# Computed effects of side-chain changes in a nanobody against Polypteridae leptin

## The starting design and its seat on leptin

The target was leptin from Polypteridae, the bichir family; leptin is best known as a hormone that signals the body's energy stores. The binder was a nanobody, a single antibody domain that meets its target mainly through three loops, CDR1, CDR2 and CDR3. Residues are numbered sequentially along each chain. Structures and outcomes alike were computed from modelled interfaces; none was measured.

Target, leptin: MKYSVNPLCFCSWVLLSVCHSIPVLDDKVKNDAKLLVQTTIIRIQKHTSELKVSPNIIISGLDVIPASPPLDGLRSVDETLDIFHLILSKLPMNNVDQILADLFNIQVIIKALARSINCELPEPRNTSNLQNFLQNNSMFHITIGNVALDRLQKYLHKLFINFHELGKC

Starting binder, nanobody: EVQLVESGGGLVQPGGSLRLSCAASDYISSFSSMGWYRQAPGKGREFVAAIHRNGRTTYADSVKGRFTISRDNSKNTVYLQMNSLRAEDTAVYYCAALRNGRTETLYWGQGTQVTVSS

This is the structural model for those sequences.
């Protein structure tokens, strides 16, 4: 053992971690994000399984809720999570606060990864069409919420699988 | 078949108040949401307000702070208190109720006229 057990030995391990901070922090950050994504998926699954609603619904305009959003890079991920966060925050649903917090925390990590590669994330976008849809269809909040949670779960699963390849803007 | 009967419409001066009632022929606790839409002449039907089974409410931006939706389960009735009325609030007001289940069914009332005129 070349390290002493004094503070210098522990500081050497800390300094080596700092010296590799970009690659080591990036790997640790990605692993922490994957765990959070998985936890979020499980929380969504518990929420939707308790509803047990079999909607036979035709609501025009459901395409404002992303069905197959792109996973092209950090920008597309941040944009997509922002849209889902808005949807779930505007619906008069119960028990989604932890899912909203999870989405925010995933976005914090996505933004940190974007900063590490000088990726400029989009400014606030025009969400008036989405907000008008949610307001006008608020009576259908159970159905819209279930559609949103199902689509979000599918997207998060895709994000979980592809997270380590998420290196471009 | 569920029937919804609106009442309480009428003529009122700008700045005045009206209270609309919607009596349901079934228990209002059986609906996932109840609410109000309105239709001005030559326009499509627009959302006004909703009250959901969990007690939360939703309002159109144009009526926030002026209109209040409420319900009385014992009377099977939903209310729309309309304060600070404006000419642009002139419309036929329709009660709507949504039942979620194996089939999602939207019920409409026949409408009550609200006219805001000096």

In the starting model, all three loops touched leptin. In CDR1, the binder's Ser33 contacted the target's Met139 and hydrogen-bonded to its backbone. In CDR2, His52 lay against Pro92, Ser138 and His141, while Asn54 and Arg56 held the loop at Pro92, Met93 and Asn94. In CDR3, Ala96 and Leu98 covered Met139, Leu98 also reached Phe140, and Glu104 hydrogen-bonded to Thr143. Framework residue Phe47 rested on Gln135 and Asn136, at the edge of the site. Each mutant below was built on the current lead, meaning the best-ranked design up to that point.

## CDR3 beside Phe140

When Thr103Val was applied to the starting design, contact with the target was predicted to strengthen, and the mutant became the current lead. Thr103, in CDR3, had made no steady contact with leptin, whereas Val103 packed against the target's Phe140. The likely reason is polarity: valine is about the size of threonine but has a methyl group in place of the hydroxyl, which suits a nonpolar neighbour. The binder also shifted, with Phe47 moving from Gln135 and Asn136 to Ser138, and His52 exchanging Ser138 for Ile142.

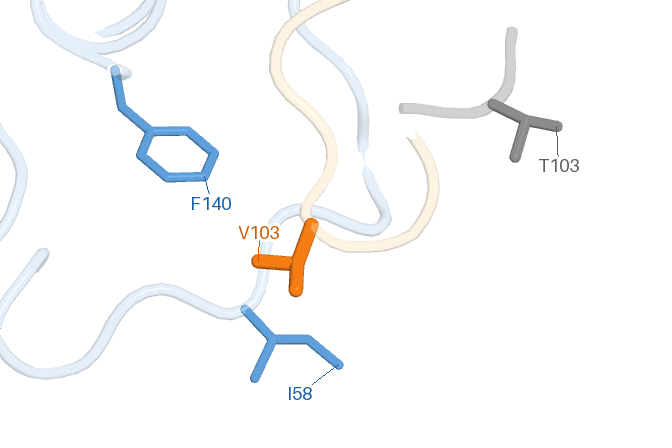
Close-up of Thr103Val, with the old side chain in gray, the new one in orange and the target's Ile58 and Phe140 in blue; the old binder is laid onto the new pose. Only one of the repeated predictions is pictured each time, with dashes for its possible hydrogen bonds; only those that persist from model to model count as bonds in the text.

## CDR2 and the centre of CDR3

As for Thr58Leu together with Arg102Asn, the binder ended up with far worse predicted binding, and the current lead was kept. Thr58, in CDR2, had packed on the target's His141 and hydrogen-bonded to it. Arg102, in CDR3, had only skirted Ser54, Asn56 and Phe140. The mutant gave no reliable placement on leptin, so its contacts cannot explain the loss. Leucine cannot form a side-chain hydrogen bond, which may have mattered at position 58, but the two changes were not separated.

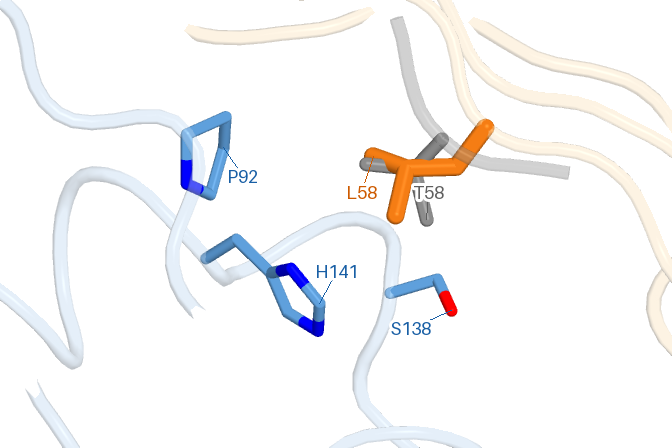
Close-up of Thr58Leu near the target's Pro92, Ser138 and His141.

The next mutant combined Ala97Leu and Arg102Lys. Its predicted affinity for the target was much worsened, and the current lead stood. Ala97, in CDR3, had sat lightly beside the target's Met139, and Arg102 was again the loosely placed residue near Ser54, Asn56 and Phe140. Once more the model offered no trustworthy pose. Lysine preserves the positive charge of arginine, so the added bulk of leucine at position 97 is a plausible cause, though not an isolated one.

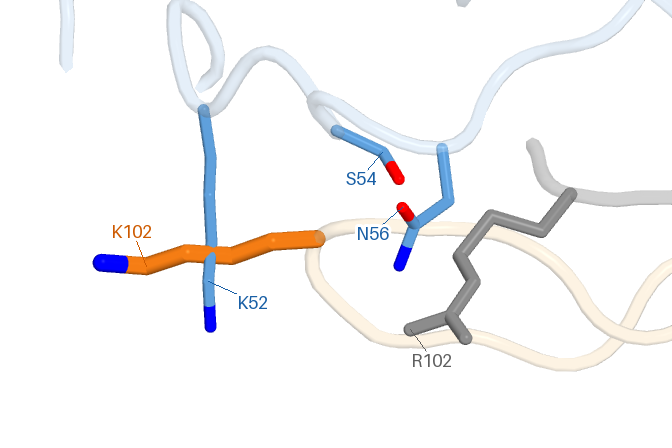
Close-up of Arg102Lys near the target's Lys52, Ser54 and Asn56, with the mutant laid onto the earlier design's pose.

The binder with Asn54Asp was predicted to underperform the current lead, which therefore remained in place. In CDR2, Asn54 had packed on the target's Asn94, with its side chain hydrogen-bonded to the backbone of Pro92 and its own backbone hydrogen-bonded to Asn94. Asp54 kept no steady contact. The two side chains are similar in size, so the likely culprit is the exchange of a neutral amide for a negative charge. The pose moved as well: Ser33 lost its hydrogen bond to the Met139 backbone, although Ala50 gained contact with Met139.

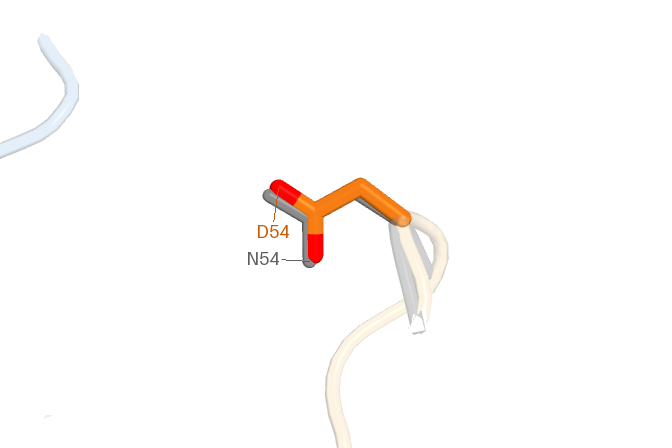
Close-up of Asn54Asp, with the old binder laid onto the new pose and no target residue near enough to be drawn.

Against the current lead, Arg56Lys with Arg102Gly likely won on binding, and the pair was carried forward. At position 56, in CDR2, lysine still packed on the target's Pro92 but gave up arginine's hydrogen bonds to the Met93 backbone and to Asn94. At position 102, glycine formed a backbone-to-backbone hydrogen bond with Ser54, a contact arginine had not made. Having no side chain, glycine may have let the two backbones approach. Phe47 also returned to Gln135 and Asn136, and His52 to Ser138. The benefit cannot be assigned to either change alone.

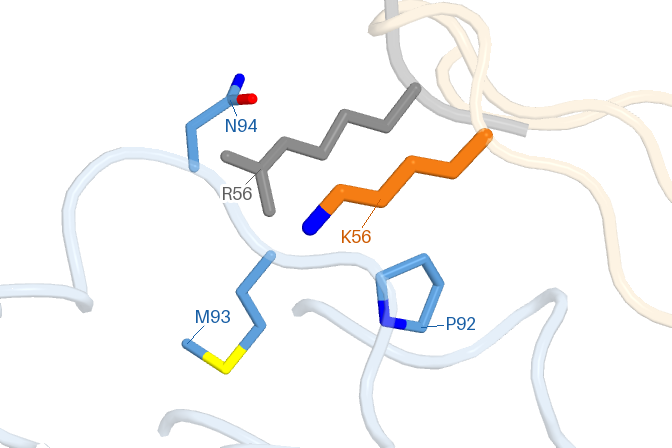
Close-up of Arg56Lys near the target's Pro92, Met93 and Asn94.

## Positions 100 and 59, and the contacts around Met139

Next came Asn100Phe, and the binder was predicted to bind the target as before; the current lead was not replaced. Asn100, in CDR3, had packed on the target's Ile142. Phe100 held that contact and added Lys52 and Val53, as might be expected of a larger, aromatic side chain. Elsewhere, two hydrogen bonds to Gln135 disappeared, one from the backbone of Tyr59 and one from Lys64. These losses may have offset the wider packing.

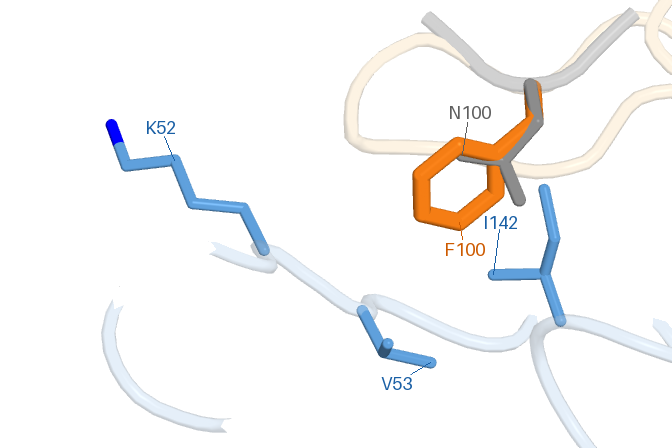
Close-up of Asn100Phe near the target's Lys52, Val53 and Ile142.

When Tyr59Phe was applied, contact with the target was predicted to persist essentially unchanged, and the current lead stayed as it was. Tyr59, in CDR2, met leptin through its backbone, which hydrogen-bonded to the target's Gln135. Phe59 made the same bond. The change removed only a side-chain hydroxyl that had no listed contact with the target, which fits the neutral result.

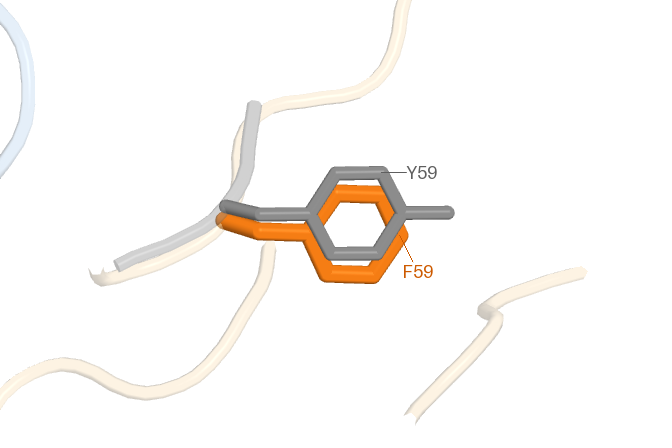
Close-up of Tyr59Phe, with no target residue near enough to be drawn.

As for Met34Thr combined with Leu98Val, the binder ended up with better predicted binding and became the current lead. Thr34, in CDR1, remained only marginally in touch with the target's Met139, as Met34 had been. Val98, in CDR3, kept leucine's packing on Met139 and Phe140, consistent with both being nonpolar. The visible gains lay elsewhere: Ala50 packed on Met139, and Glu104 packed on Phe140 and hydrogen-bonded to the Thr143 backbone. Asn54 lost its packing on Asn94. Which change brought the improvement is unresolved.

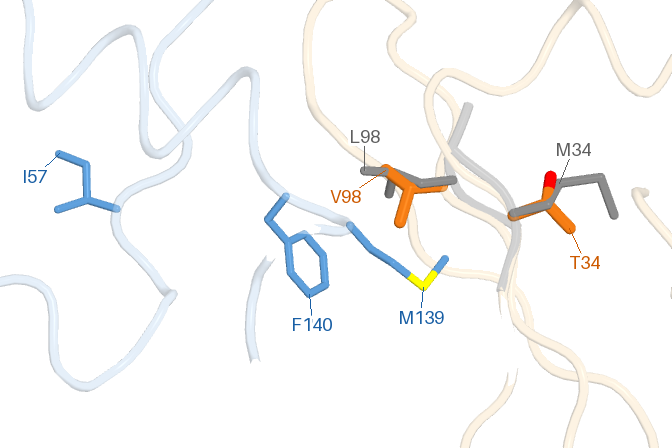
Close-up of Leu98Val and Met34Thr near the target's Ile57, Met139 and Phe140.

The following mutant carried Tyr59Arg and Glu104Asp. Predicted affinity for the target was maintained, and the current lead was retained. Arg59 repeated the backbone hydrogen bond to the target's Gln135. In CDR3, Asp104 still packed on Phe140 and hydrogen-bonded to Thr143, but lost glutamate's packing on Thr143, its hydrogen bond to the Thr143 backbone and a bond from its own backbone to Asn56. Aspartate has the same charge on a shorter side chain, which may explain the partial retention. Asn54 regained packing on Asn94, while Gly102 lost its bond with Ser54.

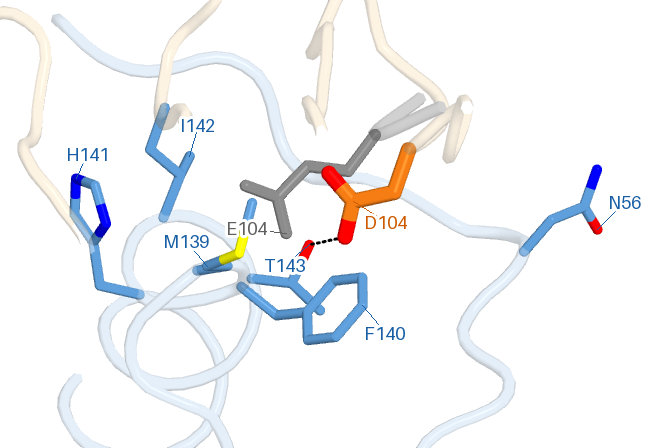
Close-up of Glu104Asp near the target's Asn56, Met139, Phe140, His141, Ile142 and Thr143.

## CDR3 from Val53 to Phe140

The binder with Asn100Phe and Leu106Met was predicted to outbind the current lead, and took its place. By this stage Asn100 already packed on the target's Val53 and Ile142, and Phe100 kept both contacts. Met106, also in CDR3, held leucine's packing on Phe140 and added Met139, a nonpolar pairing. Lys56 gained a hydrogen bond to the Met93 backbone, and Glu104 gained both packing on Ile142 and a hydrogen bond to its backbone. Two hydrogen bonds to Gln135, from the Tyr59 backbone and from Asp61, were lost. Asn100Phe alone had been neutral on an earlier lead, which hints at a role for Leu106Met without proving it.

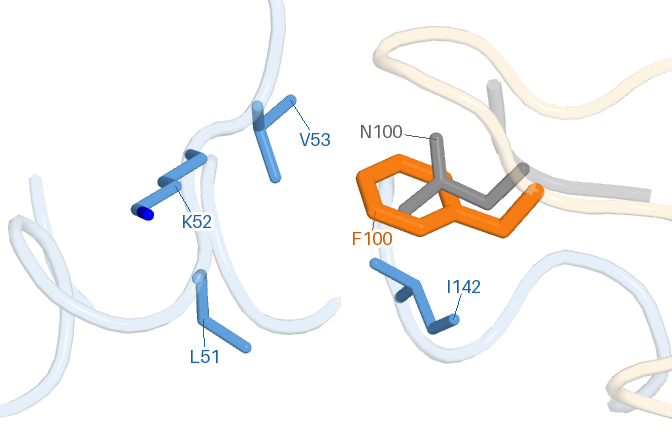
Close-up of Asn100Phe near the target's Leu51, Lys52, Val53 and Ile142.

Against the current lead, Gly102Asn likely lost on binding by a wide margin, and it was not kept. Gly102 had formed a backbone-to-backbone hydrogen bond with the target's Ser54; Asn102 lost it and merely grazed Asn56 and Ile58. The added side chain probably did not fit this close backbone contact. The whole pose shifted: Ser33 exchanged its hydrogen bond to His141 for one to the Met139 backbone, and Phe47 left Gln135 and Asn136 for Ser138 and Met139.

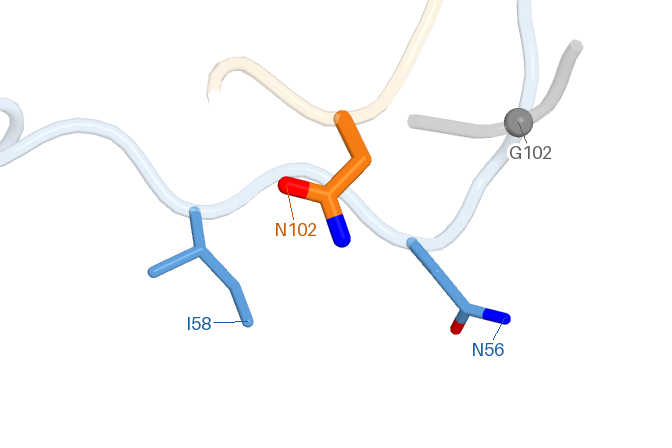
Close-up of Gly102Asn near the target's Asn56 and Ile58, with the old binder laid onto the new pose.

## CDR1 and its neighbours

Another mutant paired Ser32Thr with Gly101Asn, and the binder was predicted to bind the target as before, leaving the current lead in place. Ser32, in CDR1, had only brushed the target's His141 and Ile142; Thr32 packed on Ile142, probably helped by its extra methyl group. Residue 101, in CDR3, had no steady contact in either form. Hydrogen bonds to Gln135 returned from the Tyr59 backbone and Asp61, but Ser33 lost its bond to His141 and Lys56 its bond to the Met93 backbone.

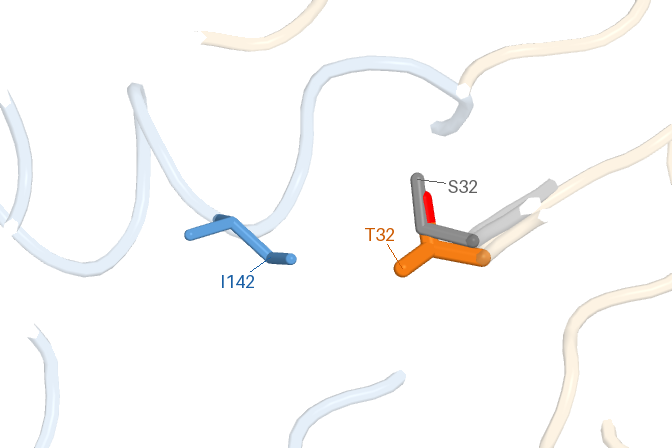
Close-up of Ser32Thr near the target's Ile142.

When Ser32Tyr and Val103Ala were applied together, contact with the target was predicted to weaken, and the current lead was unchanged. Tyr32 gained packing on the target's Ile142, but Phe100 lost its own packing there. Val103 had packed on Ile57, whereas Ala103 packed on Asn56. Alanine's smaller nonpolar surface may have contributed, but the pair does not show which change did the harm.

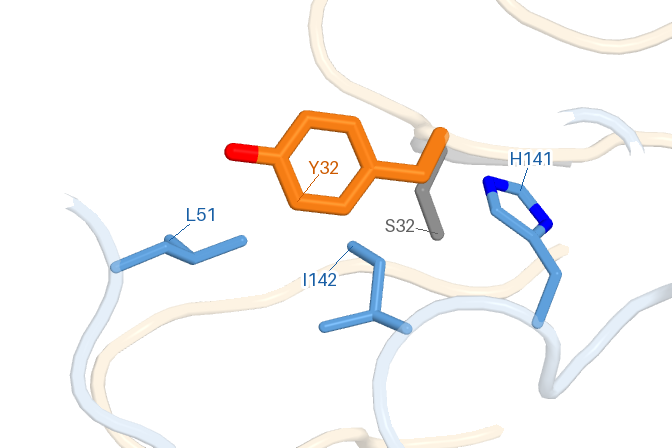
Close-up of Ser32Tyr near the target's Leu51, His141 and Ile142.

As for Ala97Thr with Glu104Arg, the binder ended up with far worse predicted binding, and the current lead was kept. Thr97 stayed lightly beside the target's Met139, much as alanine had. Glu104, however, had packed on Phe140 and Ile142 and hydrogen-bonded to Thr143 and to the backbones of Ile142 and Thr143. Arg104 lost all of this and came only marginally near Ile58. Reversing the charge is the likeliest cause, though position 97 also changed. The pose shifted too, and Phe47 left Gln135 and Asn136 for Ser138.

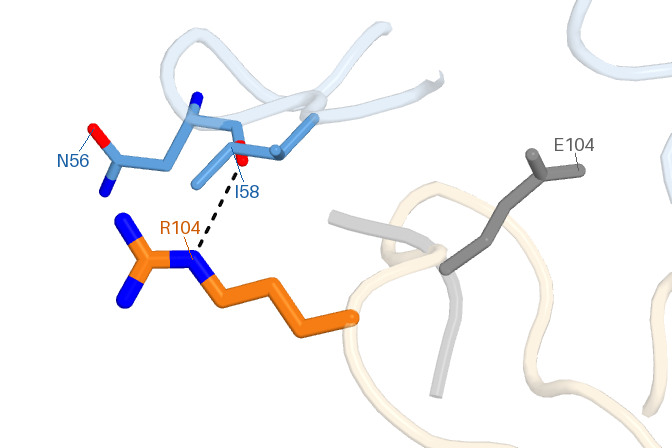
Close-up of Glu104Arg near the target's Asn56 and Ile58, with the old binder laid onto the new pose.

One more mutant joined Ser33Tyr to Tyr59Thr. Its predicted affinity for the target was greatly worsened, and the current lead was not displaced. Ser33, in CDR1, had packed on the target's Met139 and hydrogen-bonded to His141, while Tyr59 had only hovered near Gln135. No dependable pose emerged, so the contacts leave the loss unexplained. Tyrosine's much greater size at the closely engaged position 33 is a reasonable suspect.

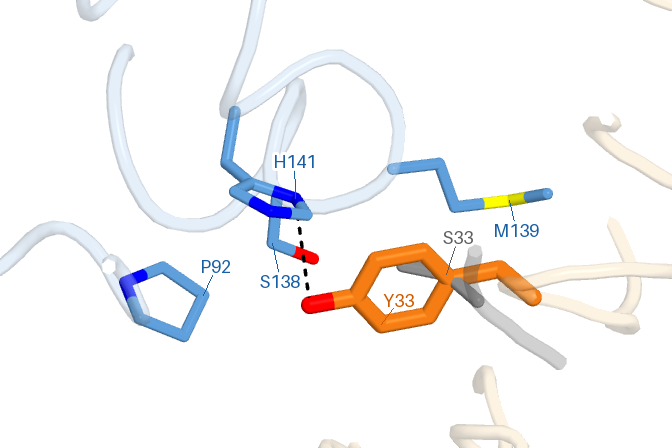
Close-up of Ser33Tyr near the target's Pro92, Ser138, Met139 and His141.

## The resulting design

The best design overall was the mutant that introduced Asn100Phe and Leu106Met. It also carried Thr103Val, Arg56Lys, Arg102Gly, Met34Thr and Leu98Val, and was predicted to bind far better than the starting design.

Best design, nanobody: EVQLVESGGGLVQPGGSLRLSCAASDYISSFSSTGWYRQAPGKGREFVAAIHRNGKTTYADSVKGRFTISRDNSKNTVYLQMNSLRAEDTAVYYCAAVRFGGVETMYWGQGTQVTVSS

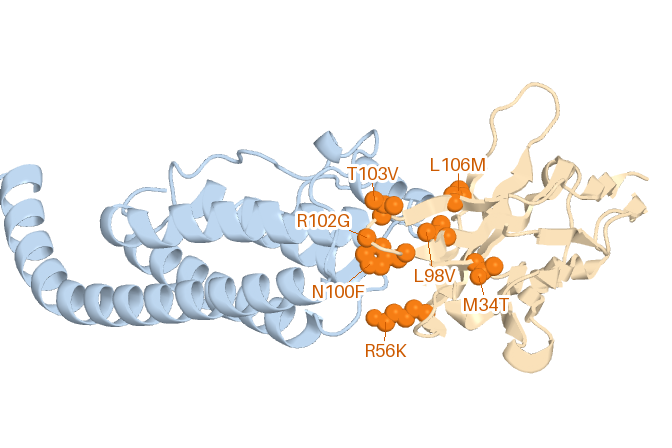
The whole complex, with leptin in pale blue, the binder in pale orange and the side chains that differ from the start shown as orange spheres.

## What this target wants from a binder

The predictions favor a nonpolar CDR3 surface over the target's Met139, Phe140 and Ile142. Valine at 98, phenylalanine at 100 and methionine at 106 supply it in the best design, although phenylalanine alone was neutral and the other two were tested only in pairs. At 103, valine was favored over threonine in a direct comparison; alanine appeared only in a weaker pair.

Polar anchors matter around that surface. Asn54 should stay neutral, since aspartate alone was predicted to weaken binding. A negative charge at 104 suits the contacts near Thr143: aspartate was tolerated in a pair, while arginine featured in a severe loss. Ser33 and Thr58 are best left as small polar residues, with the caution that their replacements were tested only in company. Position 56 accepts lysine for its contact with Pro92.

Glycine at 102 is favored in the best design, where asparagine alone was strongly unfavorable; arginine had served in earlier leads. Position 59 looks permissive, because its useful contact comes from the backbone. Ala97 deserves caution, since both mutants that altered it fared far worse, each alongside another change. Above all, the predictions advise against charge reversal at 104, added charge at 54, and bulk at 33 or 102.